# Mutating a nanobody against a Rhodococcus IclR family protein

The starting design is a 125-residue nanobody, modelled against an IclR family transcriptional regulator domain-containing protein from an unclassified Rhodococcus. Its CDR3 loop pairs backbone to backbone with a target strand, while CDR1, CDR2 and the framework rest against a helix.

Target: MLQAGDRHPLGIGAAGLALLAAVPRNVAASLIAANEAEIRRRYPQITRAYLLDKYDETRQNGFALNQGMVVQDSWGIAVVVPDAMGEPTLSLSIAAVASRMTPERQPRLVSILREEARRINNQIKA

Starting nanobody: QVQLVESGGGLVQTGGSLRLSCAASGRTSGKYIVGWFRQAPGKEREFVSSISLSGGNTFYANSVKGRFTISRDNAKNTVYLQMNSLKAEDTAVYYCAAYRIPSESPAVGRLKLYWGQGTQVTVSS

Co-folded model of the target and the binder:
């Protein structure tokens, strides 16, 4: 479920993690560093190393997964929506309880997100 | 809101040096980084180097480490890329980019990206 108004430093939620993973690794490290003070203050257990590990995982998998790091038992899954020029400026996510976000269901959720991303891109091009 | 102007490109021989400048104008408050990217003909744009607003965090692509140095002058709101020991493989259009993001990442995330127009660097044998 998408929820407007939830605000985190880049990379903390699935939507932001998807965006982070869509830029080169050194740029991602710079973005993490730029937000480090806020991350340390609000999410003291989330380290730079953790975020870079999630970056690598996200690039390998082709989608971002947040396994309850923001809200316990609330998982997020997200993909990037490239703009008309191919830049990773927007991401889409689904939030659900962990029991609805199993490894067996993740490919279907990714497919749904990618289908919606194609619809958004088609509307921008129209 | 941010405009970026690159300068300092040109023709140089292998082993030579150039210094690129990226001058930013407009509203620069808030968090962002400045990065250098390059694009050779027929190739994808690739990351070269980046520096945080404070100047304390610098990053380099492996292909340029030890040869290129990124720095900033806060008084001039300008980022520099010092390119030494240039190789033919460094020939490209060099773009300055600024990544301005909010500190928030909602369920629908956004990343603001600004590009300059580019400056040509040509390294000849």
């Amino acid at each position: 479920m998408l929820q407007a108004g939830d605000r985190h430093p880049l990379g903390i939620g699935a939507a932001g993690l998807a965006l982070l993973a869509a830029v080169p690794r050194n740029v991602a490290a710079s973005l993490i560093a730029a937000n480090e003070a806020e991350i340390r203050r609000r999410y003291p257990q989330i380290t730079r190393a953790y975020l870079l590990d999630k970056y690598d995982e996200t690039r390998q998998n082709g989608f971002a997964l947040n396994q309850g790091m923001v809200v316990q038992d609330s998982w997020g899954i997200a993909v990037v929506v490239p703009d008309a020029m191919g830049e990773p400026t927007l991401s889409l996510s689904i939030a659900a309880v962990a029991s609805r976000m199993t490894p067996e269901r993740q490919p279907r959720l990714v497919s749904i997100l990618r289908e919606e991303a194609r619809r958004i891109n088609n509307q921008i091009k129209a | 809101q941010v405009q970026l102007v690159e300068s300092g490109g040109g023709l140089v021989q292998t082993g030579g040096s150039l210094r690129l400048s990226c001058a930013a104008s407009g509203r620069t408050s808030g968090k962002y980084i400045v990065g250098w990217f390059r694009q050779a003909p027929g190739k994808e744009r690739e990351f070269v180097s980046s520096i945080s607003l404070s100047g304390g965090n610098t990053f380099y692509a492996n292909s340029v480490k030890g040869r290129f140095t990124i720095s900033r002058d806060n008084a001039k709101n300008t980022v520099y890329l010092q390119m030494n020991s240039l190789k033919a493989e460094d020939t490209a259009v060099y773009y300055c980019a600024a990544y301005r993001i909010p500190s928030e990442s909602p369920a629908v995330g956004r990343l603001k990206l600004y590009w300059g127009q580019g400056t040509q660097v040509t390294v000849s044998s």

Binder residues A107, G109 and L111 hydrogen-bond to target S93, S91 and T89, respectively. Numbering is sequential along each chain. All structures and binding outcomes here are computed predictions, not laboratory measurements. Each mutant is built on the best nanobody so far, the reference, and compared with it.

## 1. F59H, G109F, L111Q

F59 in CDR2 rests on target A29 and S30. G109 and L111 pair with the strand, L111 also touching target L19. Computed for this trio: weaker binding, with no reliable pose. Phenylalanine may crowd the pairing, though any of the three could be responsible.

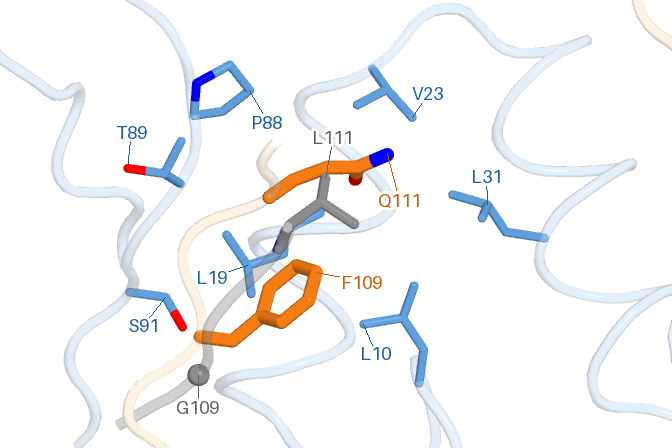
G109F and L111Q on the earlier pose, with old side chains gray, new ones orange and target residues, including L19 and S91, blue. The close-ups each come from a single predicted structure, whose polar contacts are dashed; only those that persist from model to model count as bonds in the text.

## 2. I101L, S105T, P106S

In CDR3, I101 touches target L10 and L31, S105 has no steady partner, and P106 grazes target A15. If I had to sum up the prediction, it'd be much better. This becomes the reference.

L101 keeps both partners and S106 stays peripheral. T105 now hydrogen-bonds to the backbone of target H8 and G16 and nestles against the latter. That extra anchor plausibly helps, but its contribution isn't isolated.

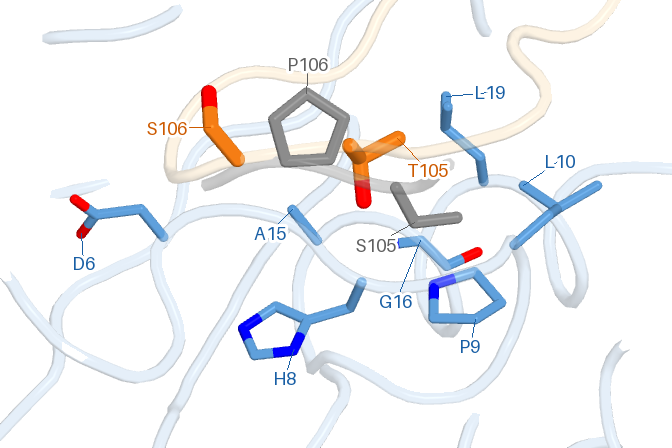
S105T and P106S beside target H8, A15 and G16.

## 3. T105G, L111K, L113W

T105 holds that anchor, L111 lies against target V23, P88 and T89, and L113, also in CDR3, meets target E87. With these mutations in place, predicted engagement is far worse than the reference's. No dependable pose emerges. Glycine may loosen the loop, and lysine brings charge into nonpolar surroundings.

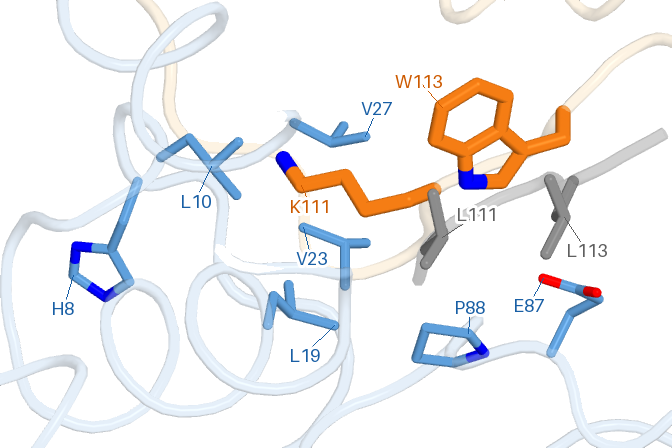
L111K and L113W near target V23, E87 and P88.

## 4. V108I, G109L, L113E

V108 skims target L90 to L92, G109 bonds to target S91, and L113 touches target E87. This mutant is expected to bind far less avidly than the reference. Its placement is uncertain. Leucine may not fit where glycine did, and glutamate could repel target E87.

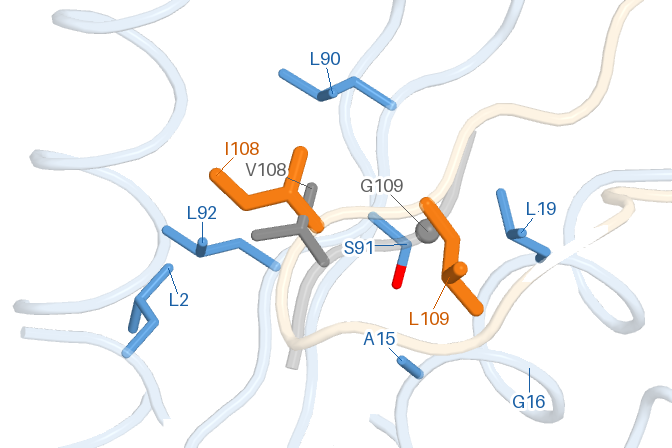
G109L and V108I along target L90, S91 and L92.

## 5. T105D, L111Q

T105 sits against target G16, and L111 against target V23 and P88. The computed result is much weaker binding, without a convincing pose. Both replacements are more polar and may be costly to shield from water.

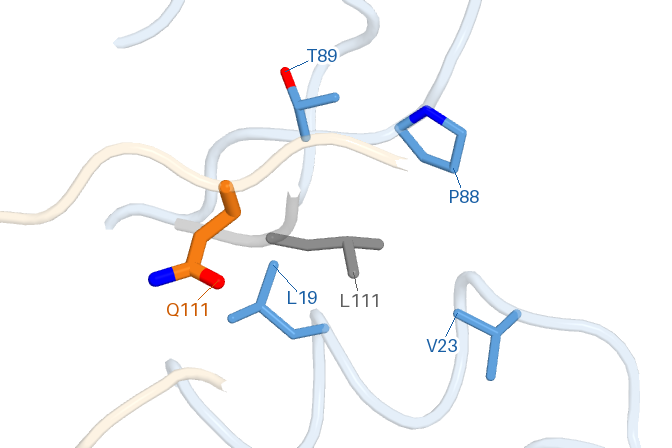
L111Q on the earlier pose, near target V23, P88 and T89.

## 6. S52T, N57F, L111F

In CDR2, S52 and N57 brush target A34, while L111 contacts target V23 and P88. In short, the prediction is far worse. The complex is unresolved. Phenylalanine keeps position 111 hydrophobic, so shape may matter there, unless the CDR2 changes are to blame.

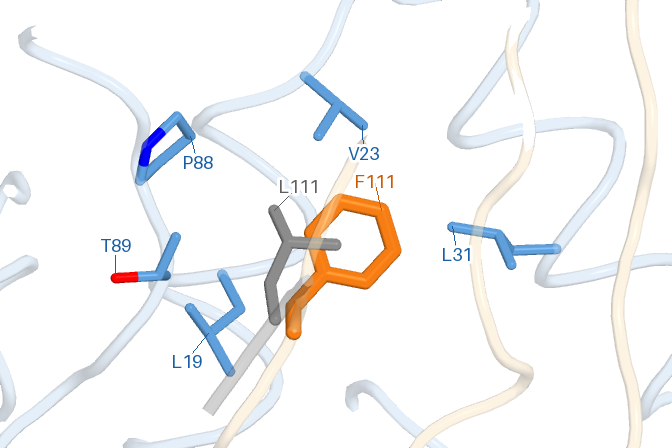
L111F among target L19, V23 and P88.

## 7. L101G, L111H

These leucines cover target L10 and L31, and V23 and P88, respectively. With both replaced, modelled engagement falls far below the reference's. No trustworthy pose remains, perhaps because so much hydrophobic contact surface is removed.

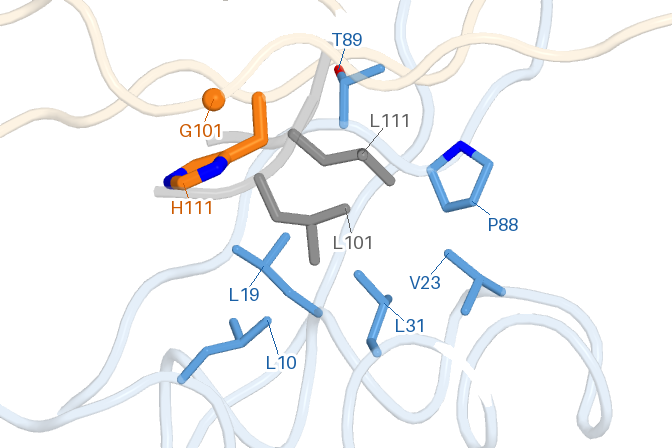
L111H and L101G on the earlier pose, near target L10, V23 and L31.

## 8. S103F, G109Y, R110L

In CDR3, S103 and G109 bond to the backbone of target L10 and S91, and R110 leans on target I124. Binding is predicted to be much less avid. The nanobody finds no clear position, and tyrosine at 109 may be wedging the paired backbones apart.

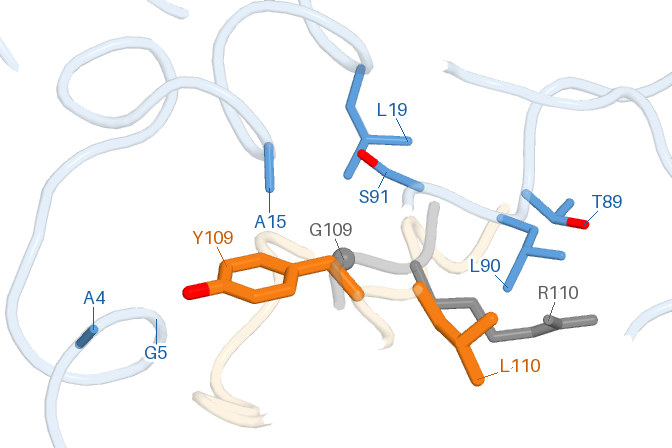
G109Y and R110L beside target T89, L90 and S91.

## 9. F59K, Y99D, L111K

F59 covers target A29, S30 and A33. CDR3's Y99 touches target V23, P24 and V27, and L111 shares the first of these. Computed for these mutations: far weaker binding, with no settled pose. Three new charges probably suit this largely nonpolar surface poorly.

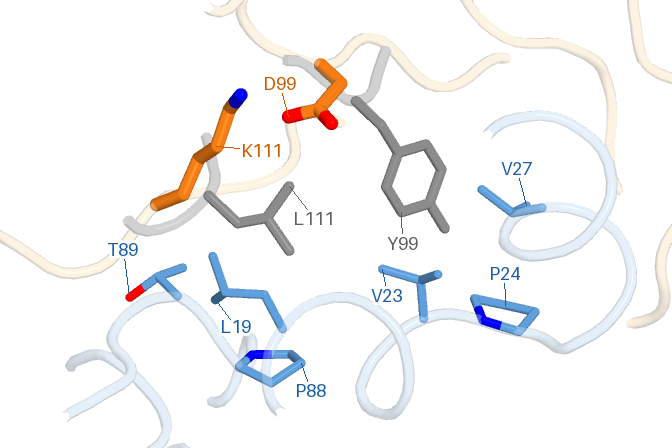
L111K and Y99D on the earlier pose, near target V23, P24 and V27.

## 10. S52V, L113F

S52 only just reaches target A34, and L113 rests against target E87. In a word, the prediction is better, and both mutations join the reference.

V52 now presses on target A34, and F113 on target V23 and V27. Elsewhere, binder K31 gains a salt bridge to target E38, while binder S50 loses its hydrogen bond to target S30. Added hydrophobic contact is a plausible explanation.

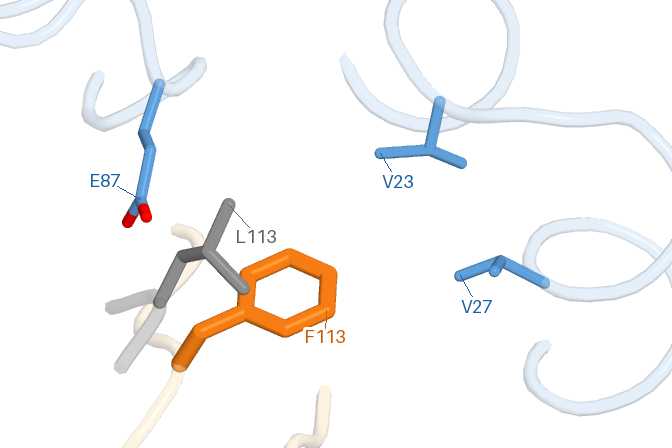
L113F with target V23, V27 and E87.

## 11. I33V, S103A, A107Y

I33 in CDR1 contacts target S30, L31 and A34. S103 and A107 bond to the backbone of target L10 and S93. With these changes, the target is predicted to be engaged about as well as by the reference, which stays.

V33 lets go of target A34 and A103 has no steady contact, but Y107 keeps the backbone pairing. Binder F47 gains contact with target V27, perhaps offsetting the losses.

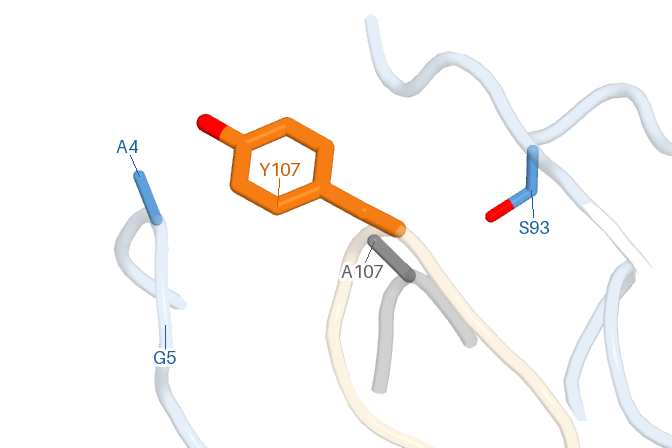
A107Y near target A4, G5 and S93.

## 12. I33V, P102S, A107Y

I33 again starts on the helix and A107 on the strand, while CDR3's P102 grazes target L10. This mutant is expected to bind more avidly, and becomes the reference.

V33 keeps target S30 and L31, Y107 retains both bonds to target S93, and S102 still hardly touches anything. Binder V52 gains target A33, though F113 loses target V23 and V27. Comparison with mutant 11 suggests that adding S102 or keeping S103 matters, but the contacts don't clearly explain the gain.

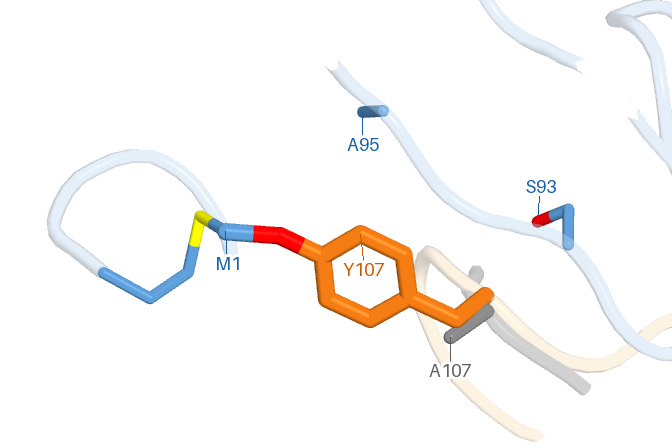
A107Y near target M1, S93 and A95.

## 13. Y99K, L101D, S102Q

Y99 touches target V27 and L31 and hydrogen-bonds to target S30. L101 now sits on target L19 and L20, and S102 brushes target L10. Computed binding is far weaker.

K99 retains only target L31, and D101 merely skims target N35. Q102 gains a backbone bond to target L10, apparently too little to repay the lost hydrophobic packing.

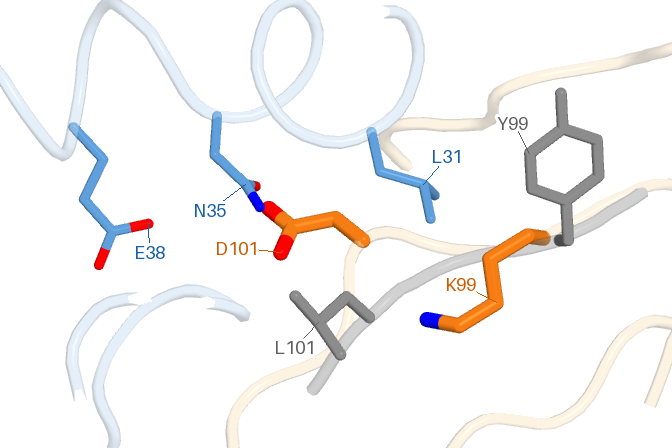
L101D and Y99K near target L31, N35 and E38, with the old binder laid onto the new pose.

## 14. N57L, L101W, S102M

N57 rests on target A33, L101 on target L19 and L20, and S102 lightly on target L10. My one-word summary of the prediction is neutral, so the reference stays.

W101 spreads over target L10, G16 and L19, while L57 loosens its contact and M102 has none that lasts. Position 101 seems able to accommodate a larger hydrophobic group.

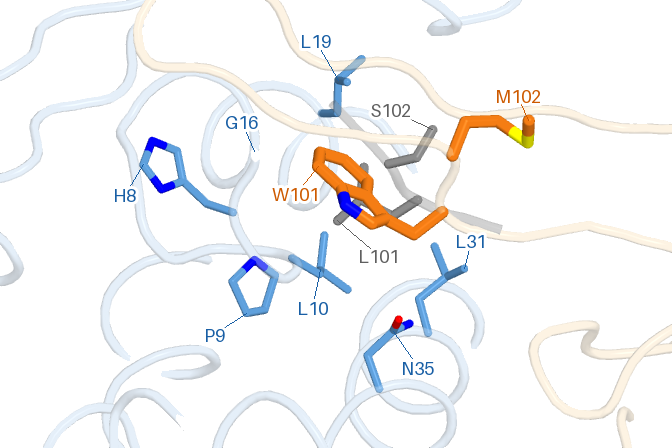
L101W and S102M near target L10, G16 and L19.

## 15. S54L, S103R, L111K

CDR2's S54 grazes target A34, S103 grazes target H8 and L10, and L111 now nestles against target L19 and L31. With this trio in place, predicted engagement is much poorer. No reliable pose appears, as with every mutant replacing L111, which makes the lysine a leading suspect.

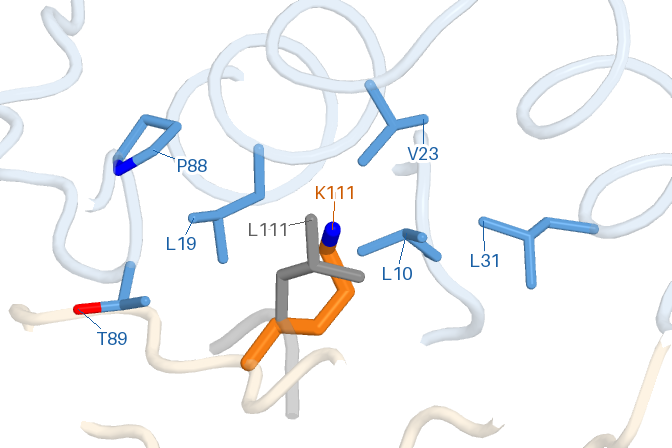
L111K among target L19, L31 and T89.

## 16. V52T, Y107L, V108I

V52 contacts target S30, A33 and A34, Y107 bonds to target S93, and V108 skims the strand. This mutant is expected to bind about as avidly as the reference, which is kept.

T52, shaped like valine, holds both alanines, and I108 stays peripheral. L107 preserves both hydrogen bonds, probably because they use its backbone.

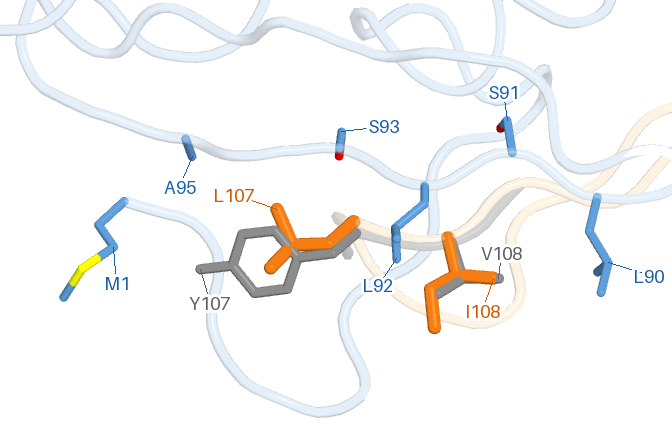
Y107L and V108I along target L90 to S93.

## 17. V52H, R100G, L101Y

V52 lies on the helix, CDR3's R100 brushes target L31, and L101 covers target L19 and L20. Computed for this set: weaker binding.

H52 holds only target A34, G100 remains marginal, and Y101 shifts to target P9, L10, G16 and L19. Reduced helix contact or a floppier loop could explain the decline.

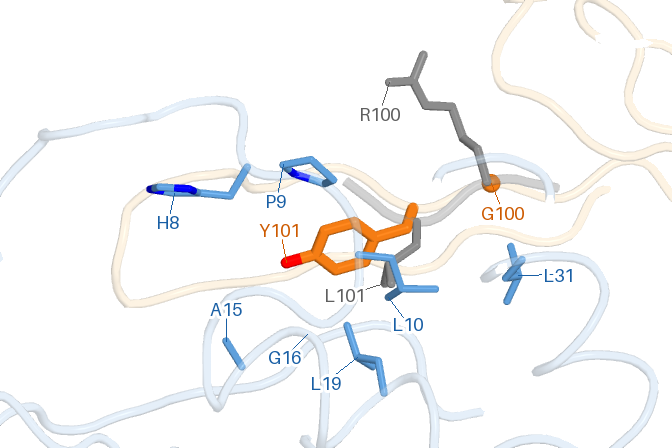
L101Y and R100G near target P9, L10, G16 and L19.

## What this target wants

Mutant 12 is the overall best, predicted to bind far better than the start, with a confidently modelled interface. It carries I33V, S52V, I101L, P102S, S105T, P106S, A107Y and L113F.

Final nanobody: QVQLVESGGGLVQTGGSLRLSCAASGRTSGKYVVGWFRQAPGKEREFVSSIVLSGGNTFYANSVKGRFTISRDNAKNTVYLQMNSLKAEDTAVYYCAAYRLSSETSYVGRLKFYWGQGTQVTVSS

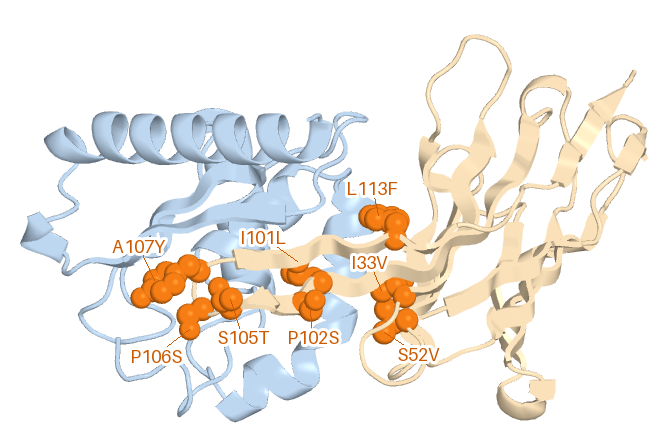
The final complex, with the target pale blue, the binder pale orange and changed side chains as orange spheres.

The predictions favor backbone pairing from binder positions 107, 109 and 111 to target S93, S91 and T89. Position 107 accepts alanine, tyrosine or leucine. Glycine at 109 and leucine at 111 look worth keeping, as does threonine at 105, although their replacements always came with other mutations.

They also favor nonpolar cover for the target's helices: compact side chains at binder 33 and 52, aromatics at 37, 47, 59 and 99, and leucine or possibly tryptophan at 101. Binder K31 adds a salt bridge to target E38. The changes they appear to disfavor most are bulk at 109 and charge at 99, 101 or 111.